Target, a diguanylate cyclase from Brachyspira (possibly a single domain): MIKEINKIIKTLNNIPEPFSVDGIIKTFEKSSKKIIKNFALYFYKDNNSNLWYSTSKNIIKENNKYKLKARNYEFGYLMIESSVEKEYLEIIVAHLSIILYSEKLSFLANRDKLTNLYNRGYLLKYLENKKDEIYSIIIIDLDKFKHYNDSYGHNVGDHVLKIASRVMRETIKNIKYSSLLARYGGEEFIIVIDTKTKKELFNIMETIRKTIYETDFSTDEYSLKATASFGGAIKTDNDTINSLIEKADKALYEAKETGRNKSIINNHTETYKL

Starting binder, a 78-residue miniprotein: SEKEELAEIALESLNKKVLKIFKDTKYEKRFKKFAKLIMKRIKKDLKKGKNPLKTYFKQKKRVDEFMDNPDDDDLFED

In silico complex, binder last:
């Protein structure tokens, strides 16, 4: 028994970074299998406990509850089915709590609270780590976004942002290129993507643009549509992060000035005379 | 004993994970110093024959207090 507890602690201590909540949970499940029959993990959200993961379809008895807490912050609990004494399980749960807390702290520091996309700060760190690589960026701005706030209130504006964010995330999840999506500003988004050609970049920009255009943004009260304008740029060896963003921003400005709801890639003079 | 060995290993492993929370902050060096102190304390208590799991939870509580208020100098006192 004690040897298995030490094995679980060692395994949890050596999870390679970066790690995710689901990766931590899967590692815990594998390492604990000999002494924990079943467990269910709950996180608190909006005054409710939400089931995040369970190894069993059956309800684990309430008297087997172990708090997930760190820094006087209780963020959930674990229901455990095991014959192991409670004090040993508390040691295991203390380690799991710290690791999950560390991942949630990283999540909160690097994510936009409204959309759960990566934030501007994380995007800039990500680009610094890619400075020696060739990649493209897309700057995206929701067309006439101020109108939604002014006409329908901030709750409708937030709704439009959430839906647009979901659509963009789901669309890029299905493409074959490595990518990162971030909320850069109020209604501005940036995608970093490992494309090498204007044709491939333009096809991705147009896929996203059309998907947003075709998306229903309606609420219970309002029938709503939205569009977005797209500015793209491909990094060259002479580009800094700032010069690349400026190139994409110029393309975005042109998209807005020439009618909105369109995609433009910087260096447009070379695109086509076909 | 196996229980004493578990108490030391568990606290050392906890300290390594908590250190990652403070990595690249102004508290990183301060926590490293604190971690050495609480490892000394648990080893001393175990040599005196104190209950291994109780001594672990005693020192874990001090780690929690550091995380709550890392500037508190009373954390370094007995």
């Amino acid at each position: 028994m004690i040897k298995e507890i030490n094995k679980i602690i060692k395994t949890l201590n050596n999870i390679p970074e970066p790690f995710s909540v689901d990766g931590i949970i899967k590692t815990f499940e594998k390492s604990s299998k000999k002494i924990i029959k079943n467990f269910a993990l709950y996180f608190y959200k909006d005054n409710n406990s939400n089931l995040w993961y369970s190894t069993s379809k059956n309800i684990i008895k309430e008297n087997n509850k172990y708090k997930l807490k760190a820094r006087n912050y209780e963020f959930g609990y674990l229901m455990i089915e095991s014959s192991v004494e409670k004090e040993y399980l508390e040691i295991i749960v203390a380690h799991l709590s710290i690791i999950l807390y560390s991942e949630k702290l990283s999540f909160l520091a690097n994510r936009d609270k409204l959309t759960n996309l990566y934030n501007r700060g994380y995007l800039l760190k990500y680009l610094e780590n890619k400075k020696d690589e060739i990649y493209s960026i897309i700057i995206i701005d929701l067309d006439k976004f101020k109108h939604y706030n002014d006409s329908y209130g901030h709750n409708v504006g937030d709704h439009v942002l959430k839906i647009a964010s979901r659509v963009m995330r789901e669309t890029i999840k299905n493409i074959k290129y490595s990518s990162l999506l971030a909320r850069y500003g109020g209604e501005e988004f940036i995608i970093v993507i490992d494309t090498k050609t204007k044709k491939e970049l333009f096809n991705i920009m147009e896929t996203i643009r059309k998907t947003i255009y075709e998306t229903d943004f309606s609420t219970d009260e309002y029938s709503l549509k939205a569009t977005a304008s797209f500015g793209g740029a491909i990094k060259t060896d002479n580009d800094t992060i700032n010069s690349l963003i400026e190139k994409a921003d110029k393309a975005l400005y042109e998209a807005k000035e020439t009618g909105r709801n369109k995609s433009i890639i910087n260096n447009h003079t070379e695109t086509y005379k076909l | 004993s196996e229980k004493e060995e578990l108490a030391e290993i568990a606290l050392e492993s906890l300290n390594k994970k908590v250190l990652k929370i403070f990595k690249d902050t102004k508290y990183e060096k301060r926590f490293k110093k604190f971690a050495k102190l609480i490892m000394k304390r648990i080893k001393k208590d175990l040599k005196k024959g104190k209950n291994p799991l109780k001594t672990y939870f005693k020192q874990k509580k001090r780690v929690d207090e550091f995380m709550d208020n890392p500037d508190d100098d009373d954390l370094f006192e007995d």

The site is mostly helical. One target stretch runs from I2 to N13, another from E87 to L105, and a loop adds R71 and N72. The binder meets it with helices 1 and 3. All structures and binding effects here come from computation, not experiment.

Mutations always refer to the binder. Each variant is built on and compared with the reference, the best design so far.

## Positions 6, 53, 57 and 68

What does L6->F/L53->I/F57->Y/D68->Q do? The variant is predicted to bind more weakly. In the reference, L6 packs against target I2, I5 and Y88, L53 against E87 and Y88, and F57 against E90 and I91, while D68 hydrogen-bonds to N72. The variant cannot be placed reliably, so its contacts are unknown and no single mutation can be blamed.

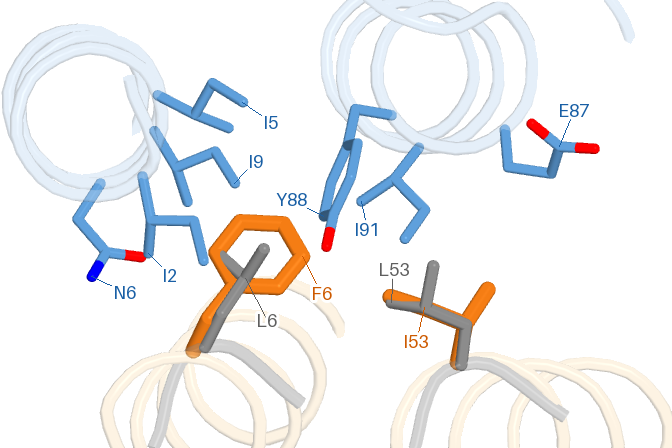
L6->F and L53->I near target I2, I5, E87 and Y88, with old side chains gray, new ones orange and target residues blue. Throughout, dashed lines are the polar contacts of just the one model drawn; the text counts only contacts that most of the models share.

## Positions 6, 14, 56 and 60

How does L6->F/L14->R/Y56->R/K60->R fare? It is computed to be unfavorable, with no dependable bound structure. Binder L14 and Y56 normally cover target I98 and I91, and K60 grazes A94. Arginines may suit this nonpolar surface poorly, though the bulkier F6 could also be responsible.

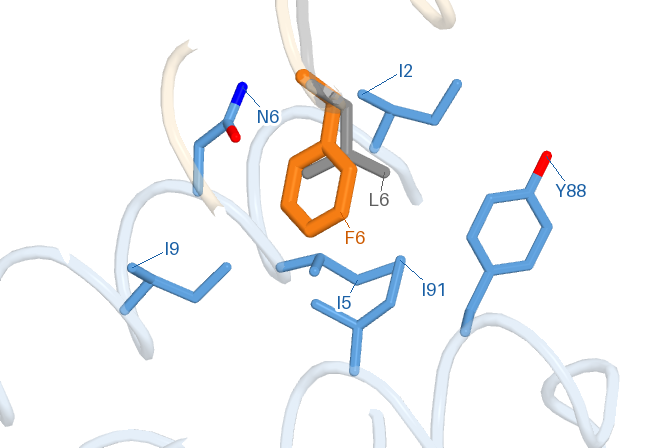
L6->F beside target I2, I5 and Y88, with the variant laid onto the reference pose.

## Position 2

What happens with E2->I alone? It is predicted to diminish binding. Binder E2 rests against target I2, so a hydrophobic replacement looks reasonable, yet the variant's placement becomes uncertain. The contacts do not explain why.

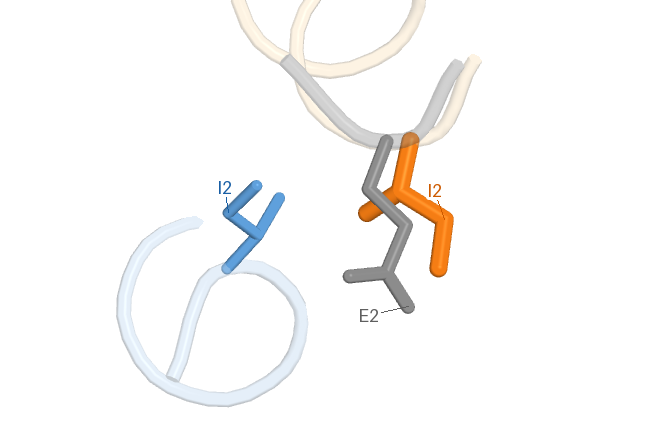
E2->I next to target I2.

## Positions 3, 13, 17 and 67

What is the effect of K3->Q/S13->L/K17->L/M67->L? This variant is predicted to bind more tightly and becomes the reference. Binder Q3 gains a hydrogen bond to target Y88. Where serine hardly reached the target, L13 packs against I9, K10 and N13 and makes a backbone hydrogen bond with N13.

Binder L17 gives up lysine's hydrogen bonds to the backbone of target L12 and N13, and lies against N13, H95 and I98. L67 keeps methionine's hold on target R71 but loses I98, and binder K20 loses its salt bridge to target E17. Added nonpolar packing plausibly outweighs these losses, though the credit belongs to the set.

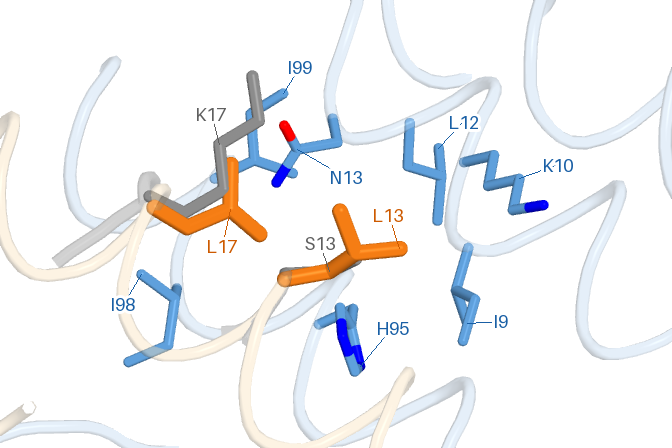
K17->L and S13->L among target I9, K10, N13, H95 and I98.

## Positions 6, 10, 14 and 53

Where does L6->N/A10->D/L14->M/L53->F lead? Binding is predicted to be much weaker, and no reliable pose emerges. Asparagine puts a polar group where L6 nestled among target I2, I5, Y88 and I91, and aspartate adds charge where A10 made a backbone hydrogen bond with H95. Either could be costly, as could reshaping L14 beside target H95 or L53 beside Y88.

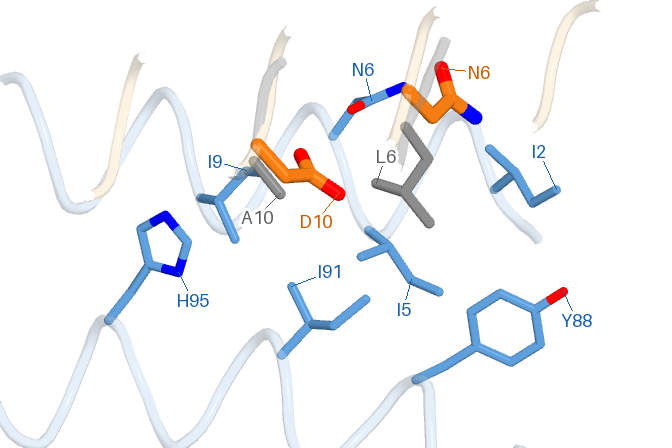
L6->N and A10->D near target I5, Y88, I91 and H95, overlaid on the reference pose.

## Position 14

What does L14->Y do by itself? It is predicted to boost binding and is carried forward. In the reference, leucine packs only on target H95 and makes a backbone hydrogen bond with it. Tyrosine loses that bond but spreads across A94, H95 and I98, suggesting that a broad ring covers this helix face better.

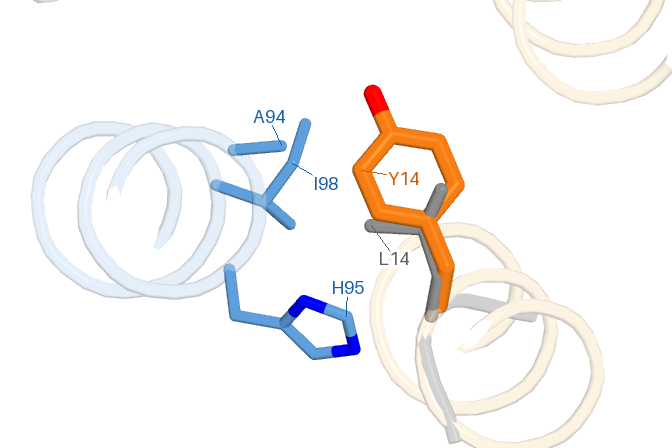
L14->Y against target A94, H95 and I98.

## Positions 2, 6, 57 and 67

How does E2->D/L6->Y/F57->G/L67->R compare? It is computed to be strongly unfavorable, and its position on the target is unresolved. Glycine removes the ring that lay on target E87, E90 and I91, and tends to destabilize helices. The variant also shortens the side chain facing target I2, enlarges the one facing I5 and Y88, and puts a positive charge beside R71. Their effects cannot be separated here.

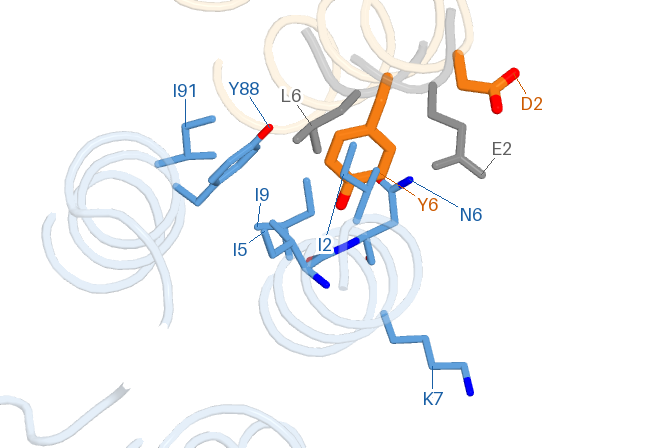
L6->Y and E2->D near target I2, I5 and Y88, superimposed on the reference pose.

## Position 20

What comes of K20->Y? The variant is predicted to bind more weakly. Lysine only brushes target N13, whereas tyrosine hydrogen-bonds to E17 and packs against E17, F19 and S102. These gains do not account for the result, a reminder that more contact need not mean a better design.

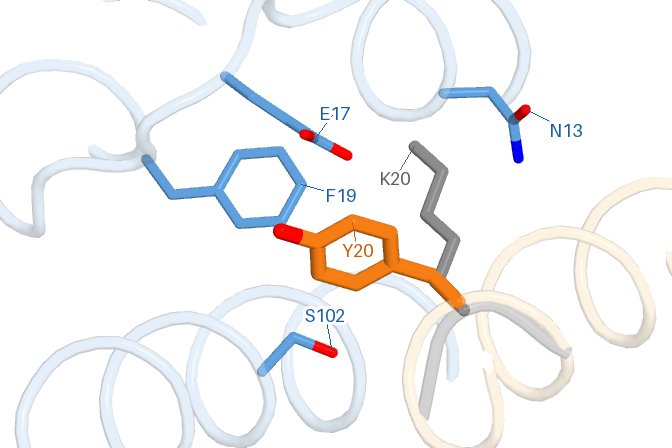
K20->Y with target N13, E17, F19 and S102.

## Positions 9, 17, 26 and 68

What does I9->T/L17->V/K26->E/D68->A change? The combination is computed to be favorable and becomes the reference. Binder V17 keeps leucine's contacts with target I98 and I99 while releasing N13 and H95, and binder I21 picks up S102. Position 9 remains marginal, and loop position 26 has no lasting target contact.

There are other losses. A68 drops aspartate's packing on target R71 and N72 and its hydrogen bond to the N72 backbone, Y14 leaves A94 and H95, and A10 loses its bond to H95. A compact valine may seat helix 1 better, but the contacts give no clear cause.

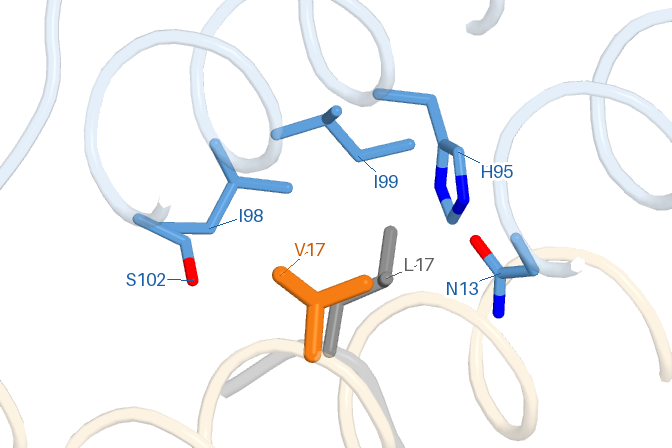
L17->V near target N13, H95, I98 and I99.

## Position 13

How does the isomer swap L13->I turn out? It is predicted to diminish binding sharply. Isoleucine still packs on target I9, K10 and N13, but the backbone hydrogen bond with N13 disappears, while binder A10, Y14 and Y56 gain contacts with H95. Branching close to the backbone may shift how the helix sits, though the size of the drop is hard to explain.

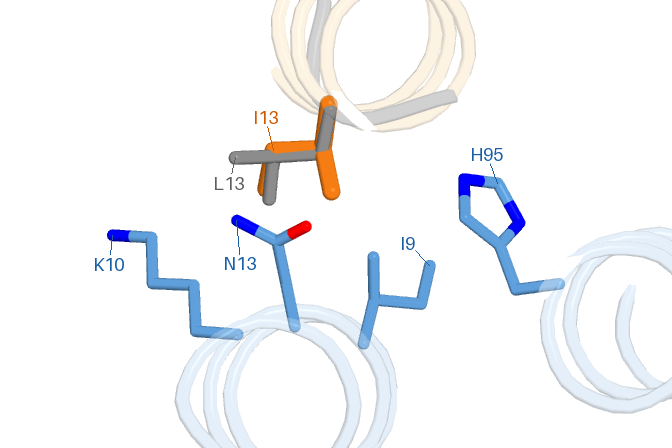
L13->I beside target I9, K10, N13 and H95.

## Position 3

Does Q3->D make a difference? Predicted binding is essentially unchanged, and Q3 stays. Aspartate preserves the hydrogen bond to target Y88 and adds some packing on it. Either polar side chain seems able to partner that tyrosine.

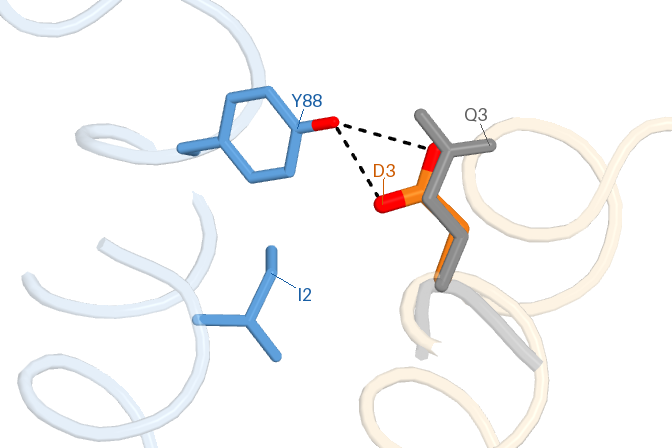
Q3->D near target I2 and Y88.

## Positions 13, 14, 22 and 67

What follows from L13->R/Y14->F/F22->Y/L67->I? The variant is predicted to bind far more weakly. Binder R13 retains target I9, K10 and the backbone bond with N13, but no longer packs on N13, and its charge may sit badly beside K10. I67 still touches target R71 but loses the backbone hydrogen bond. F14 keeps I98 and adds A94, while Y22 loses a faint contact with R71. Positions 13 and 67 are plausible culprits, but neither is isolated.

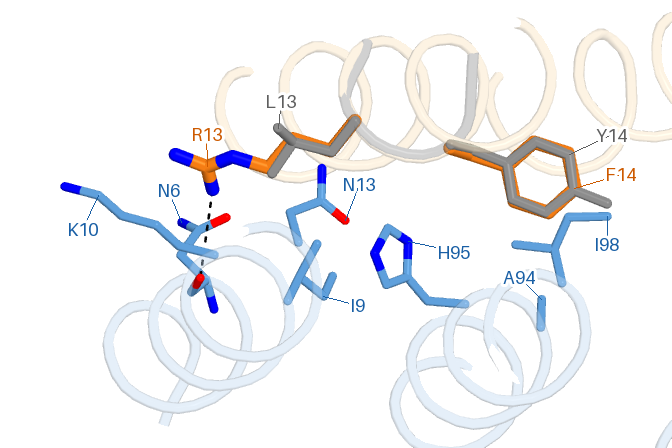
L13->R and Y14->F near target I9, K10, N13, A94 and I98.

## Position 22

What about F22->W? It leaves predicted binding about level, so F22 remains. Both rings merely skim target R71, and the larger one finds nothing more to cover.

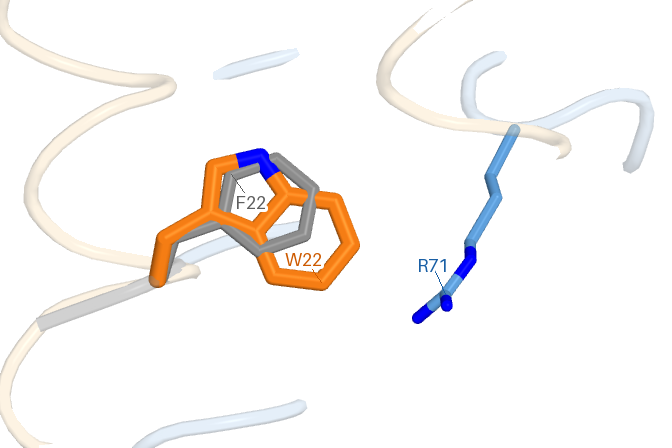
F22->W beside target R71.

## Position 67

What does L67->R do alone? It is computed to be highly unfavorable. Leucine lies against target R71 and makes a backbone hydrogen bond with it, whereas the arginine variant has no trustworthy pose. Repulsion between the two arginines is a likely reason. This mutation may also have contributed to the loss when it accompanied F57->G.

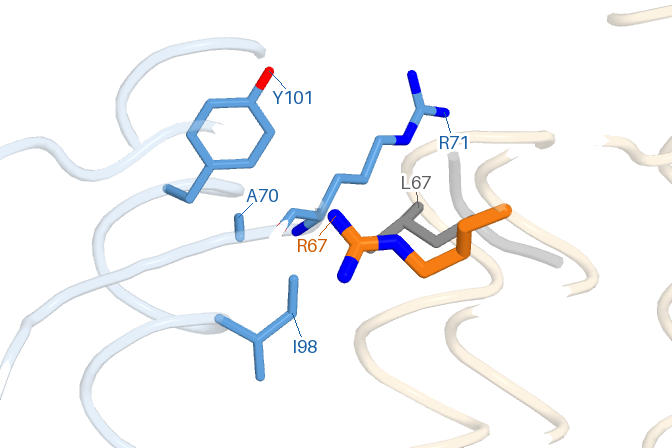
L67->R near target R71, I98 and Y101.

## Positions 3, 13, 17 and 59

How does Q3->E/L13->S/V17->R/Q59->Y perform? It is predicted to diminish binding. Binder S13 gives up leucine's packing on target I9, K10 and N13 and its backbone bond. R17 keeps I98 and I99 and, like the original lysine, hydrogen-bonds to the backbone of target L12 and N13. E3 keeps the Y88 bond and adds I2, A10 and Y14 regain bonds to H95, and position 59 stays clear of the target. Losing L13 is the most visible cost, though not a proven cause.

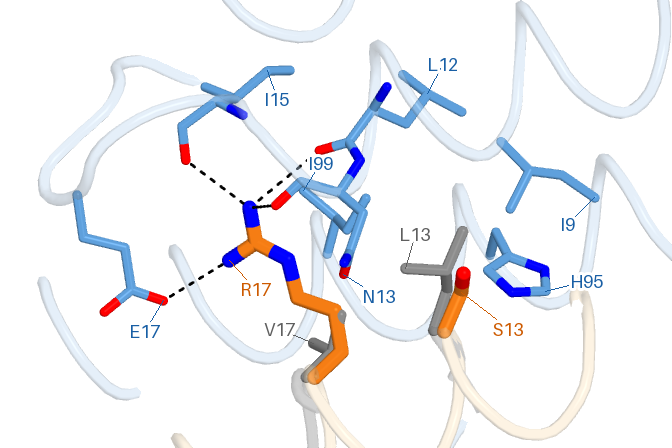
V17->R and L13->S near target I9, L12, N13 and I99.

## Positions 21, 57, 67 and 68

What results from I21->L/F57->M/L67->M/A68->R? Predicted binding weakens greatly. Binder L21 holds target Y101 and S102 but loses isoleucine's reach to I98 and L105. M57 scarcely meets E90, where phenylalanine covered both E90 and I91. M67 keeps the backbone bond but shifts its packing from R71 to I98, and R68 leans on N72. Thinner packing at 21 and 57 may explain the drop.

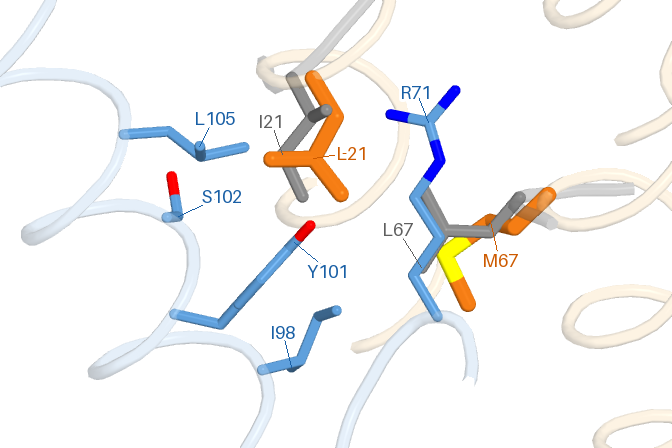
I21->L and L67->M among target R71, I98, Y101, S102 and L105.

## What the target wants

The best design carries K3->Q/I9->T/S13->L/L14->Y/K17->V/K26->E/M67->L/D68->A. It has a confidently modelled interface and is predicted to bind much more tightly than the start.

Final binder: SEQEELAETALELYNKVVLKIFKDTEYEKRFKKFAKLIMKRIKKDLKKGKNPLKTYFKQKKRVDEFLANPDDDDLFED

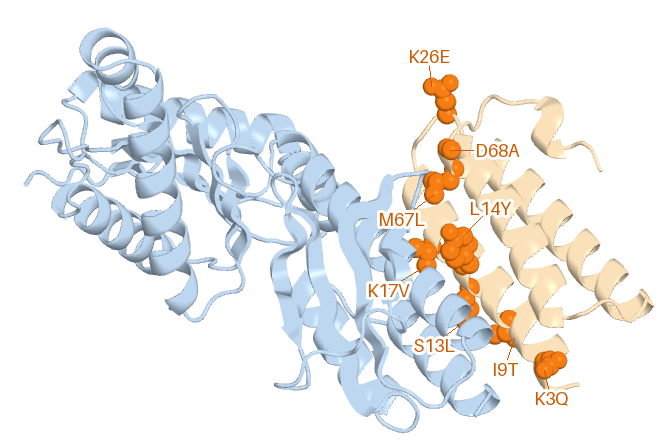
The final complex, with the target pale blue, the binder pale orange and side chains that differ from the start as orange spheres.

The predictions favor a largely nonpolar face on binder helix 1. L6 meets target I2, I5 and Y88, and L13 meets I9, K10 and N13. Tyrosine at 14, compact V17 and V18 gather around target I98, with I21 extending to Y101, S102 and L105. At the helix's start, they favor keeping E2 and giving target Y88 a hydrogen-bond partner such as glutamine or aspartate at position 3.

On helix 3, the favored design has L53 against target E87 and Y88, aromatic Y56 and F57 over I91, K60 on A94, and uncharged L67 against R71. Support is most direct for L13, Y14, E2 and L67, each compared with an alternative alone. Positions 6, 21, 53, 56, 57 and 60 change only in groups, so their preferences are less certain.

The predictions argue against isoleucine at 2 or 13, tyrosine at 20 and arginine at 67, and show no gain from a larger ring at 22.